An arginine stands out on the helical face of this target, an OmpH family outer membrane protein from Gammaproteobacteria. Its charged tip sits between a stretch of phenylalanines and a patch of leucines and alanines. The binder was a nanobody of 120 residues, numbered here straight along the chain.

Target: MKTKIALFLGLLLTANVSFAELKIGFVNIPAVLEKAPQAEKAKKRLEQEFSPRDKQLVAQQKEIQSKEERMTRDGAVMGDAERSNLEKDILNKKRDAKRSQQEFSEDFNARRNEELGKLQRRIVEAIRAIAKDQHFDLLLTDGVIYASEQIDVTAQVQQKLLTMPE

Starting nanobody: QVKLQQSGGGLVQPGGSLRLSCAASESIFFMDPMGWYRQAPGNQRELVATIGGGAIINYADSVKGRFTISRDNAKNTVYLQMNNLEPGDTAVYYCNLERDGLVTPGKTYWGQGTQVTVSS

Backbone model:
Amino acid sequence: MKTKIALFLGLLLTANVSFAELKIGFVNIPAVLEKAPQAEKAKKRLEQEFSPRDKQLVAQQKEIQSKEERMTRDGAVMGDAERSNLEKDILNKKRDAKRSQQEFSEDFNARRNEELGKLQRRIVEAIRAIAKDQHFDLLLTDGVIYASEQIDVTAQVQQKLLTMPE
Amino acid sequence: QVKLQQSGGGLVQPGGSLRLSCAASESIFFMDPMGWYRQAPGNQRELVATIGGGAIINYADSVKGRFTISRDNAKNTVYLQMNNLEPGDTAVYYCNLERDGLVTPGKTYWGQGTQVTVSS
């Protein structure tokens, strides 16, 4: 009886209860975004797309400035009709330039937001791939005050983005 | 990581002119605003002029008509032409770049500062 009780207690002490451990990680999204090659490529696409319109707007402003300088230099010695025509031309060109600048800004912001959306989807895709490959149950990003280096997968997400389409 | 190297400045008499330059160490996207700020002793740093994409330029009221900002994208350089200088223009002038990170927040860069002194 005493030997059977000691053996039963020994079995209880050696019983392994397997608990599922949660694998929780951290991703610094601002750091991922800063180094993402897709972000640099998106910026270059926007540059190429908008550069011709930027140059056109620059040229419009230079033309207005040139006409204003002519008015300042020669306005007092111009005939009344010539001076009046130049004043009207300057006013009309300023109105046109302001409208063109507003349209440019709106179009750029729309395209920038579209490129940001594509970039965000790529980053989520990279994070999900890391989570599956390494069996993470949860990856946190916002509102994290402290994460140890052991659970910080930011560098791995950055590396994953290097292998992904632009 | 971007360095802004300023040049120009110095001592001039009232009514004189100076040209400030600020060269970036890297290529700068034309949509990223660049500008000039100034700080007189005992005062806060104040905006002087900015230039952004689409040739959108802003001036402080105190310098309108006297100062001209311009940008040379091929040289990654912004300029401030200062004409008809007054003693009140005496300050340290700082170049500024607001680099768009595409996602917020962007990064702000400052030049080292250059002294402009207007005295009789």
């Amino acid at each position: 009886m005493k030997t059977k009780i000691a053996l039963f207690l020994g079995l209880l002490l050696t019983a392994n209860v397997s608990f599922a451990e949660l694998k929780i990680g951290f991703v610094n999204i601002p750091a991922v975004l800063e180094k993402a090659p897709q972000a640099e490529k998106a910026k270059k696409r926007l540059e190429q797309e908008f550069s011709p319109r930027d140059k056109q707007l620059v040229a419009q402003q230079k033309e207005i400035q040139s006409k204003e300088e002519r008015m300042t230099r020669d306005g007092a010695v111009m005939g009344d009709a010539e001076r009046s025509n130049l004043e009207k031309d300057i006013l009309n060109k300023k109105r046109d330039a302001k409208r063109s600048q507003q349209e440019f800004s709106e179009d750029f912001n729309a395209r920038r937001n579209e490129e940001l959306g594509k970039l965000q989807r790529r980053i989520v895709e990279a994070i999900r791939a890391i989570a599956k490959d390494q069996h993470f149950d949860l990856l946190l990003t916002d509102g994290v005050i402290y994460a140890s280096e052991q659970i910080d997968v930011t560098a791995q997400v950055q590396q994953k983005l290097l292998t992904m389409p632009e | 990581q971007v360095k802004l190297q300023q040049s120009g400045g110095g001592l001039v008499q009232p009514g004189g002119s100076l040209r400030l330059s600020c060269a970036a160490s890297e290529s700068i996207f034309f949509m990223d605003p660049m500008g000039w700020y100034r700080q007189a002793p005992g005062n806060q740093r104040e905006l002087v002029a900015t230039i952004g994409g689409g040739a959108i330029i802003n001036y402080a009221d105190s310098v309108k008509g006297r100062f001209t900002i311009s940008r040379d994208n091929a040289k990654n350089t912004v300029y401030l032409q200062m004409n008809n200088l007054e003693p009140g223009d005496t300050a340290v002038y700082y170049c500024n770049l607001e680099r768009d990170g595409l996602v917020t927040p962007g990064k702000t860069y400052w030049g080292q500062g250059t002294q402009v002194t207007v005295s009789s």

Every structure and binding effect below was computed, not measured.

The first variant changed the binder's F to K at position 30, I to L at 56 and L to V at 102. In CDR1, F30 had lain against target E47, F50, S51 and D54. I56 in CDR2 had touched target Q101, and L102 in CDR3 had met A39, R112 and L116. Predicted affinity worsened. K30 only hydrogen-bonded to S51, L56 grazed Q101 and V102 moved to K43, so thinner packing was a plausible cause.

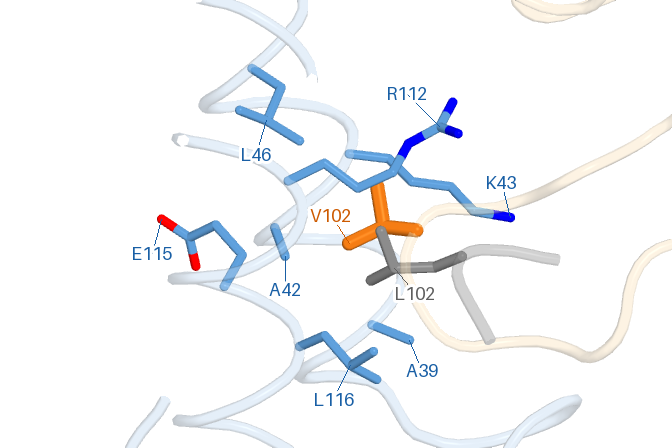
L to V at binder position 102, old side chain gray and new orange, with target residues including A39, K43 and R112 in blue. Only one of the repeated predictions is pictured each time, with dashes for its possible hydrogen bonds; the text counts only contacts that most of the models share.

Next came F to M at position 29 and G to E at 53. F29 had rested on target K43, E47 and F108, while G53 skimmed target D54 and F104. The predicted effect was binding neither stronger nor weaker, and the starting design remained the running best. M29 kept only E47, but binder E53 and F30 reached F108, perhaps compensating.

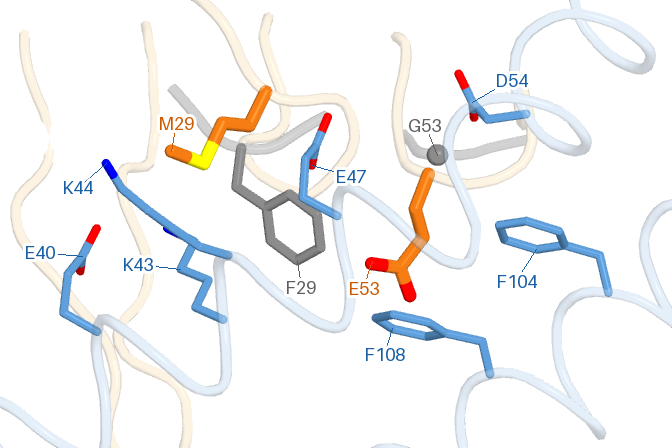
F to M at position 29 and G to E at 53, near target K43, E47 and F108.

Another variant made F to Y at position 29, G to E at 54 and L to F at 102. Binder G54 had hydrogen-bonded through its backbone to target D54 and Q101. Set against the running best, modelled affinity came out far behind. Y29 bonded to target E40 and F102 packed broadly, but E54 traded the glycine's bonds for target F104 and S105, possibly a poor exchange.

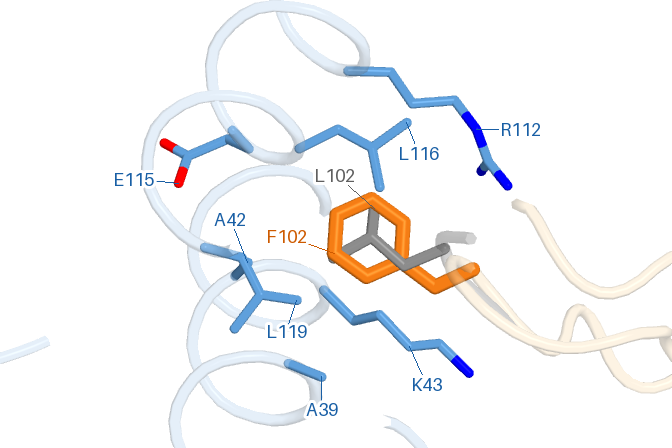
L to F at position 102, among target A39, A42, R112 and L116.

M to Q at position 31 came with R to D at 99. M31 had sat on target F104 and F108, and R99 near the like charge of K43. The predictions gave reason to expect weaker binding. Q31 kept both neighbors, though a polar amide probably suited their rings less well. D99 removed the repulsion but found no lasting partner.

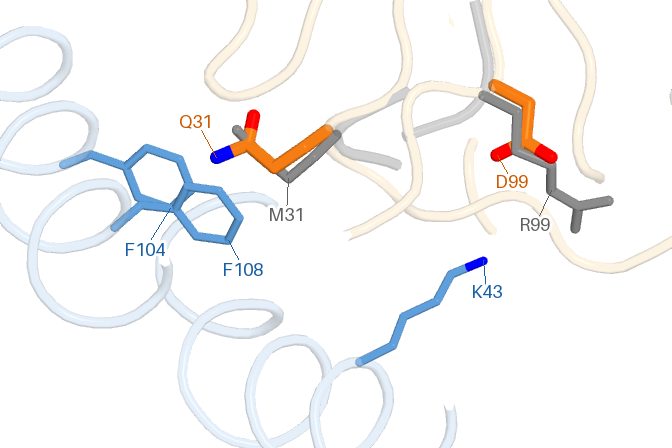
M to Q at position 31 and R to D at 99, with target K43, F104 and F108.

I to T at position 28 and P to I at 33 altered CDR1 residues with no steady hold on the target. With these edits, the binder was predicted to bind better, and this became the running best. Neither new residue made steady contact, but binder V103 gained target L119 and binder T104 gained L33, while L102 moved toward K43 and F108. The effect may have been indirect, through loop shape.

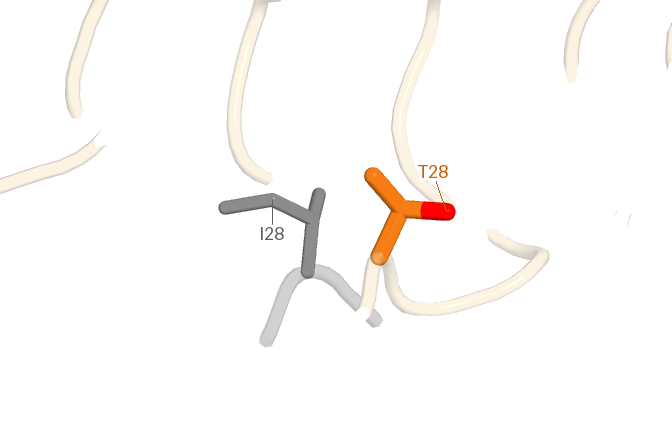
I to T at position 28, with no target residue close enough to draw.

On that background came G to D at position 54, G to A at 101 and L to F at 102. G54 had supplied its backbone bonds, G101 had no regular partner, and L102 had leaned on target K43 and F108. Given these edits, the model expected greatly diminished binding. It could not place the binder reliably, so there were no contacts to explain why.

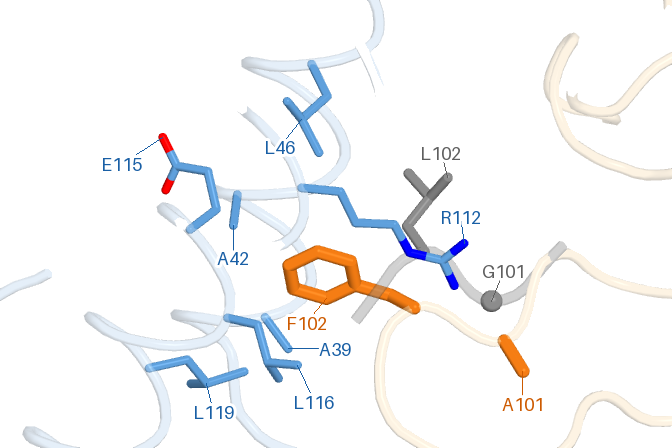
L to F at position 102 and G to A at 101, near target A42, R112 and L116.

The next variant took M to I at position 31, beside target F104 and F108, and G to Y at 101, which lacked a stable contact. Computed affinity fell. I31 kept F108 but swapped F104 for K43, and Y101 gained nothing steady. The branched isoleucine may have lacked methionine's reach.

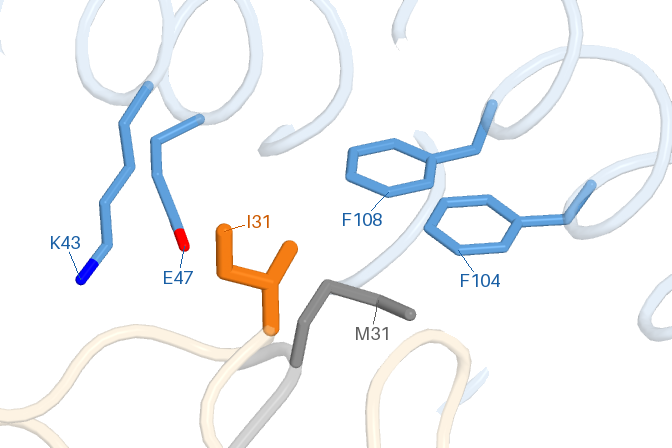
M to I at position 31, beside target K43, F104 and F108.

F to H at position 30 was paired with V to N at 103. F30 had covered target E47, F50, S51, D54 and F104, and V103 had nestled against A39, E115, L116 and L119. The predicted effect was much weaker binding. H30 held only E47 and D54, while N103 left L116 and L119 and hydrogen-bonded to E34 and K43. Those bonds apparently could not replace the nonpolar packing.

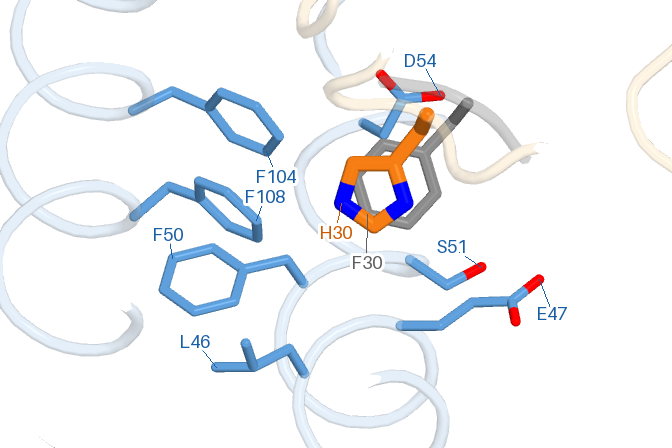
F to H at position 30, near target E47, F50 and D54.

Then came L to S at position 102, which had touched target K43 and F108, and T to M at 104, which had touched L33. Predicted affinity came out behind the running best. The binder shifted, with S102 bonding through its backbone to R112 and M104 moving to K43. Binder F29 lost E47 and F108, and M31 lost target F104, suggesting that CDR1 paid for the move.

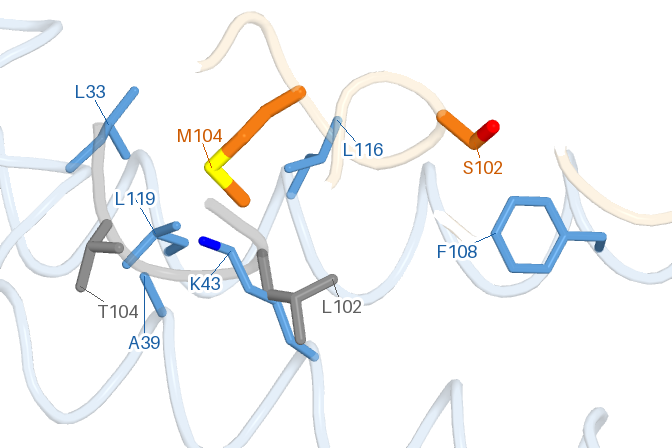
L to S at position 102 and T to M at 104, with the old binder laid onto the new pose near target L33, K43 and F108.

F to E at position 30 replaced the ring beside target F50, and D to R at 100 replaced the salt-bridge partner of target R112. Far weaker binding was expected. E30 sat near the negative D54, R100 hardly met the positive R112, and binder V103 lost L116 and L119. Like charges probably hurt at both sites.

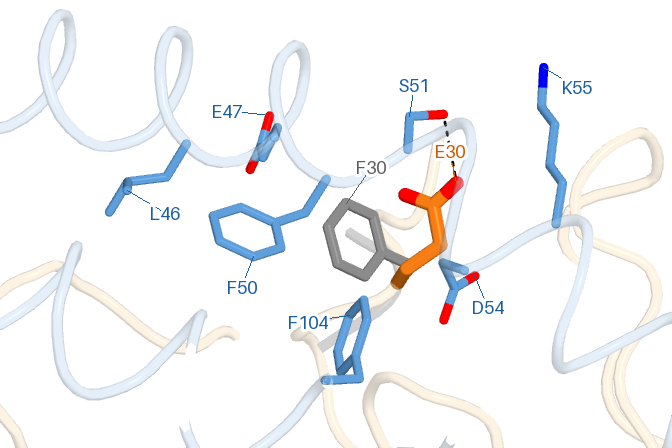
F to E at position 30, near target E47, F50 and D54.

F to W at position 30 and G to N at 54 changed the residues that had met target D54 by packing and by backbone bonding, respectively. With both made, the binder was predicted to bind far worse. It docked differently, with W30 over by K43, L46, R112 and L116, and N54 bonded to S105. The original seat may not have had room for the larger residues.

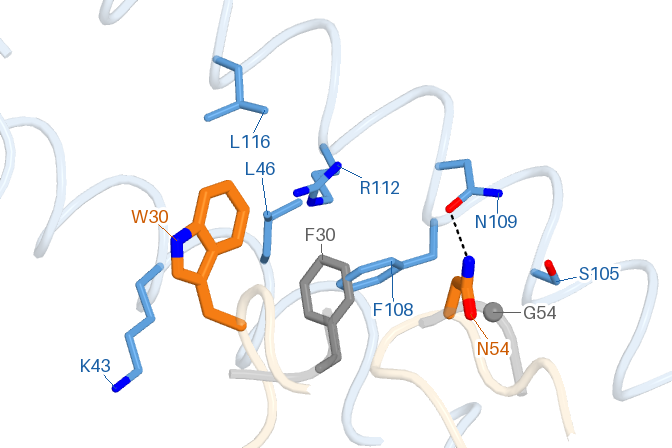
F to W at position 30 and G to N at 54, with the old binder laid onto the new pose near target L46, S105 and R112.

Next were F to I at position 30, again the residue beside target F50, and L to G at 102, beside K43 and F108. Given these edits, the model expected improved binding, making this the running best. I30 retained E47, F50 and D54, while the backbones of G102 and D100 bonded to R112 and K43, respectively. A compact hydrophobe and a more flexible CDR3 may both have helped.

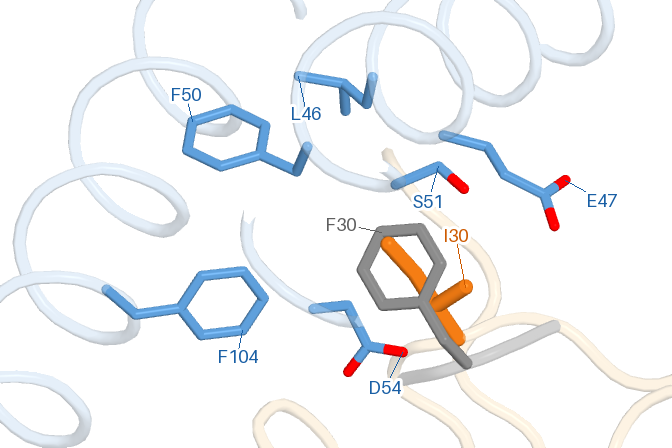
F to I at position 30, against target E47, F50 and D54.

From there came I to V at position 30, R to E at 99 and V to L at 103. I30 had packed around target F50, R99 had faced K43, and V103 had touched A39, A42, E115 and L116. Modelled affinity improved, and all the edits were carried forward. V30 added a backbone bond to E47, L103 extended to L119, and binder framework residues T68 and I69 reached Q65. E99 only brushed K43 but removed a like charge. The credit could not be divided.

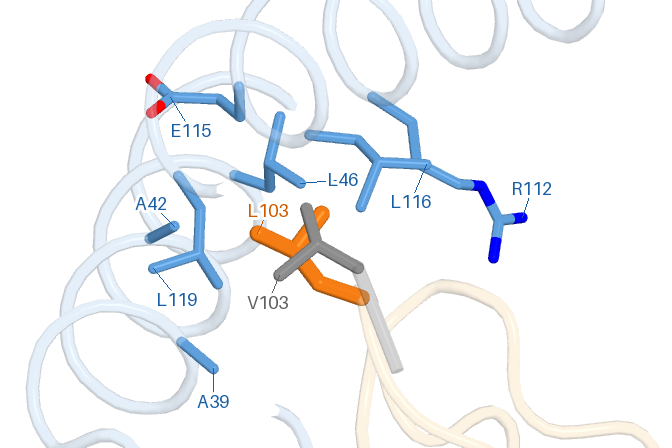
V to L at position 103, among target A39, A42, L116 and L119.

A further variant made I to V at position 56, G to T at 101 and G to F at 102. These residues had touched target Q101, grazed K43 and bonded to R112, respectively. The computed effect was weaker binding. V56 kept its contact and T101 held none. F102 lost the backbone bond and covered A42 and E115, which binder L103 gave up, suggesting competition for the same space.

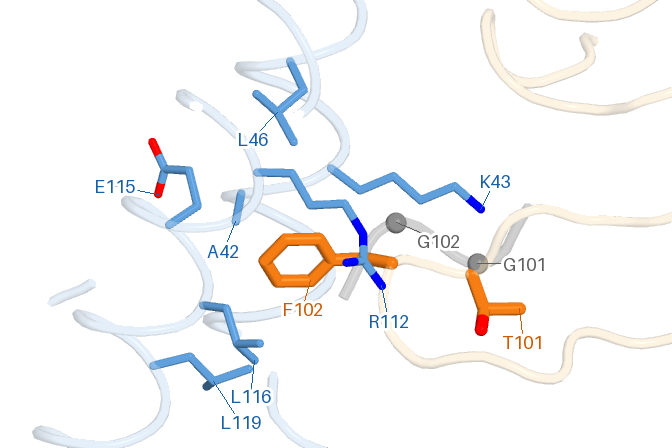
G to F at position 102 and G to T at 101, near target A42, R112 and E115.

G to R at position 52 and G to L at 53 replaced glycines that had only skimmed target D54 and, for G53, F104. Against the running best, computed affinity came out far behind. R52 found no steady partner, and L53 pressed on D54 and F104. The pose moved and binder V30 lost F50, as though the added bulk had levered CDR1 aside.

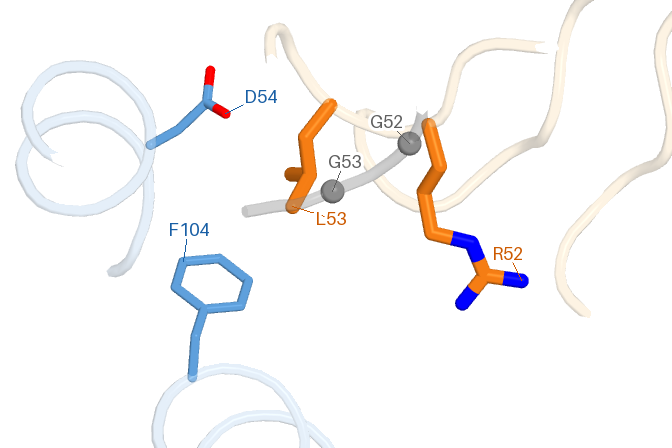
G to R at position 52 and G to L at 53, by target D54 and F104.

F to T at position 29, E to D at 99 and G to P at 102 followed. F29 had spanned target K43, E47 and F108, E99 had brushed K43, and G102 had bonded to R112. The predictions gave reason to expect much weaker binding. D99 gained a salt bridge to K43, but T29 kept only E47, P102 lost the backbone bond and D100 lost its bridge to R112. The losses presumably outweighed the gain.

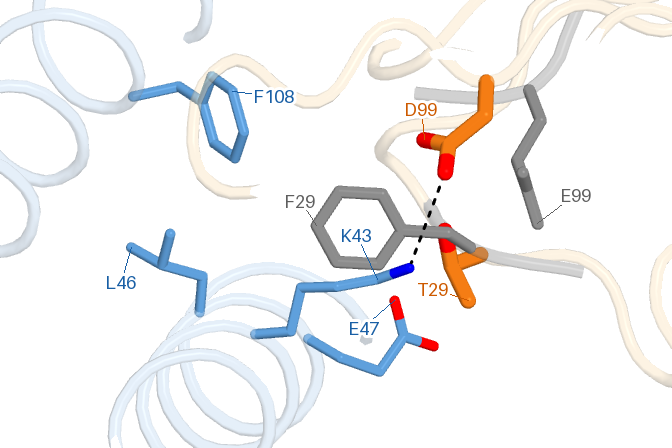
F to T at position 29 and E to D at 99, near target K43, E47 and F108.

G to R at position 54 and E to W at 99 changed the backbone partner of target D54 and Q101 and the light contact with K43. With these edits, the binder was predicted to bind far worse. No dependable pose emerged, leaving the cause open.

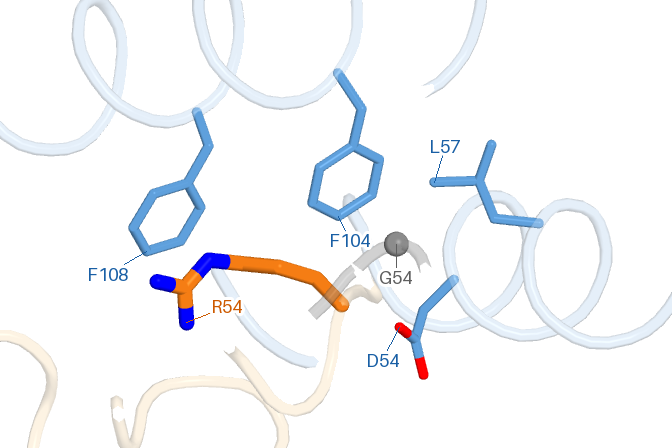
G to R at position 54, near target D54, L57 and F104.

The overall best carried T28, V30, I33, E99, G102 and L103. It was predicted to bind far better than the start, with a confidently modelled interface.

Final nanobody: QVKLQQSGGGLVQPGGSLRLSCAASESTFVMDIMGWYRQAPGNQRELVATIGGGAIINYADSVKGRFTISRDNAKNTVYLQMNNLEPGDTAVYYCNLEEDGGLTPGKTYWGQGTQVTVSS

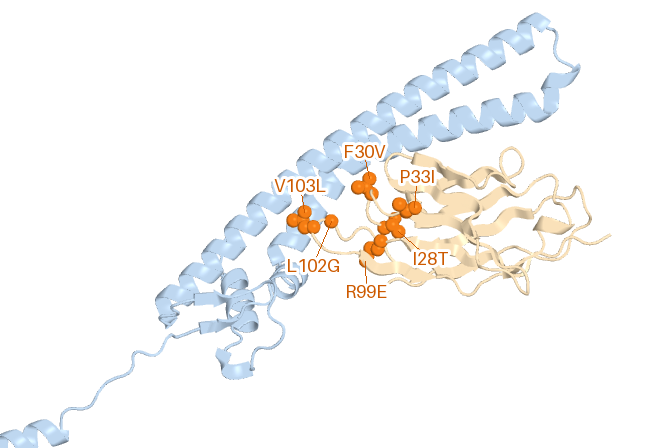
The final complex, target pale blue and binder pale orange, with side chains that differ from the start as orange spheres.

The edits were tested in groups, so the lessons were inferences. The predictions favored nonpolar CDR1 contacts: F29 on target K43, E47 and F108, a compact valine or isoleucine at 30 beside F50, and M31 across target F104 and F108. Variants with charged residues, histidine or tryptophan at 30 fared worse. In CDR2 the predictions favored glycine at 54, its backbone bonded to target D54 and Q101, since every replacement came with a large predicted loss. Nearby, the framework's R71 and N73 also held target D54.

In CDR3, the predictions favored an acidic D100 and a glycine backbone at 102 to hold target R112, with leucine at 103 filling the patch around A39, A42, L116 and L119. They argued against a positive charge at 100, a ring at 102, a polar residue at 103, and added bulk at 52 and 53 together.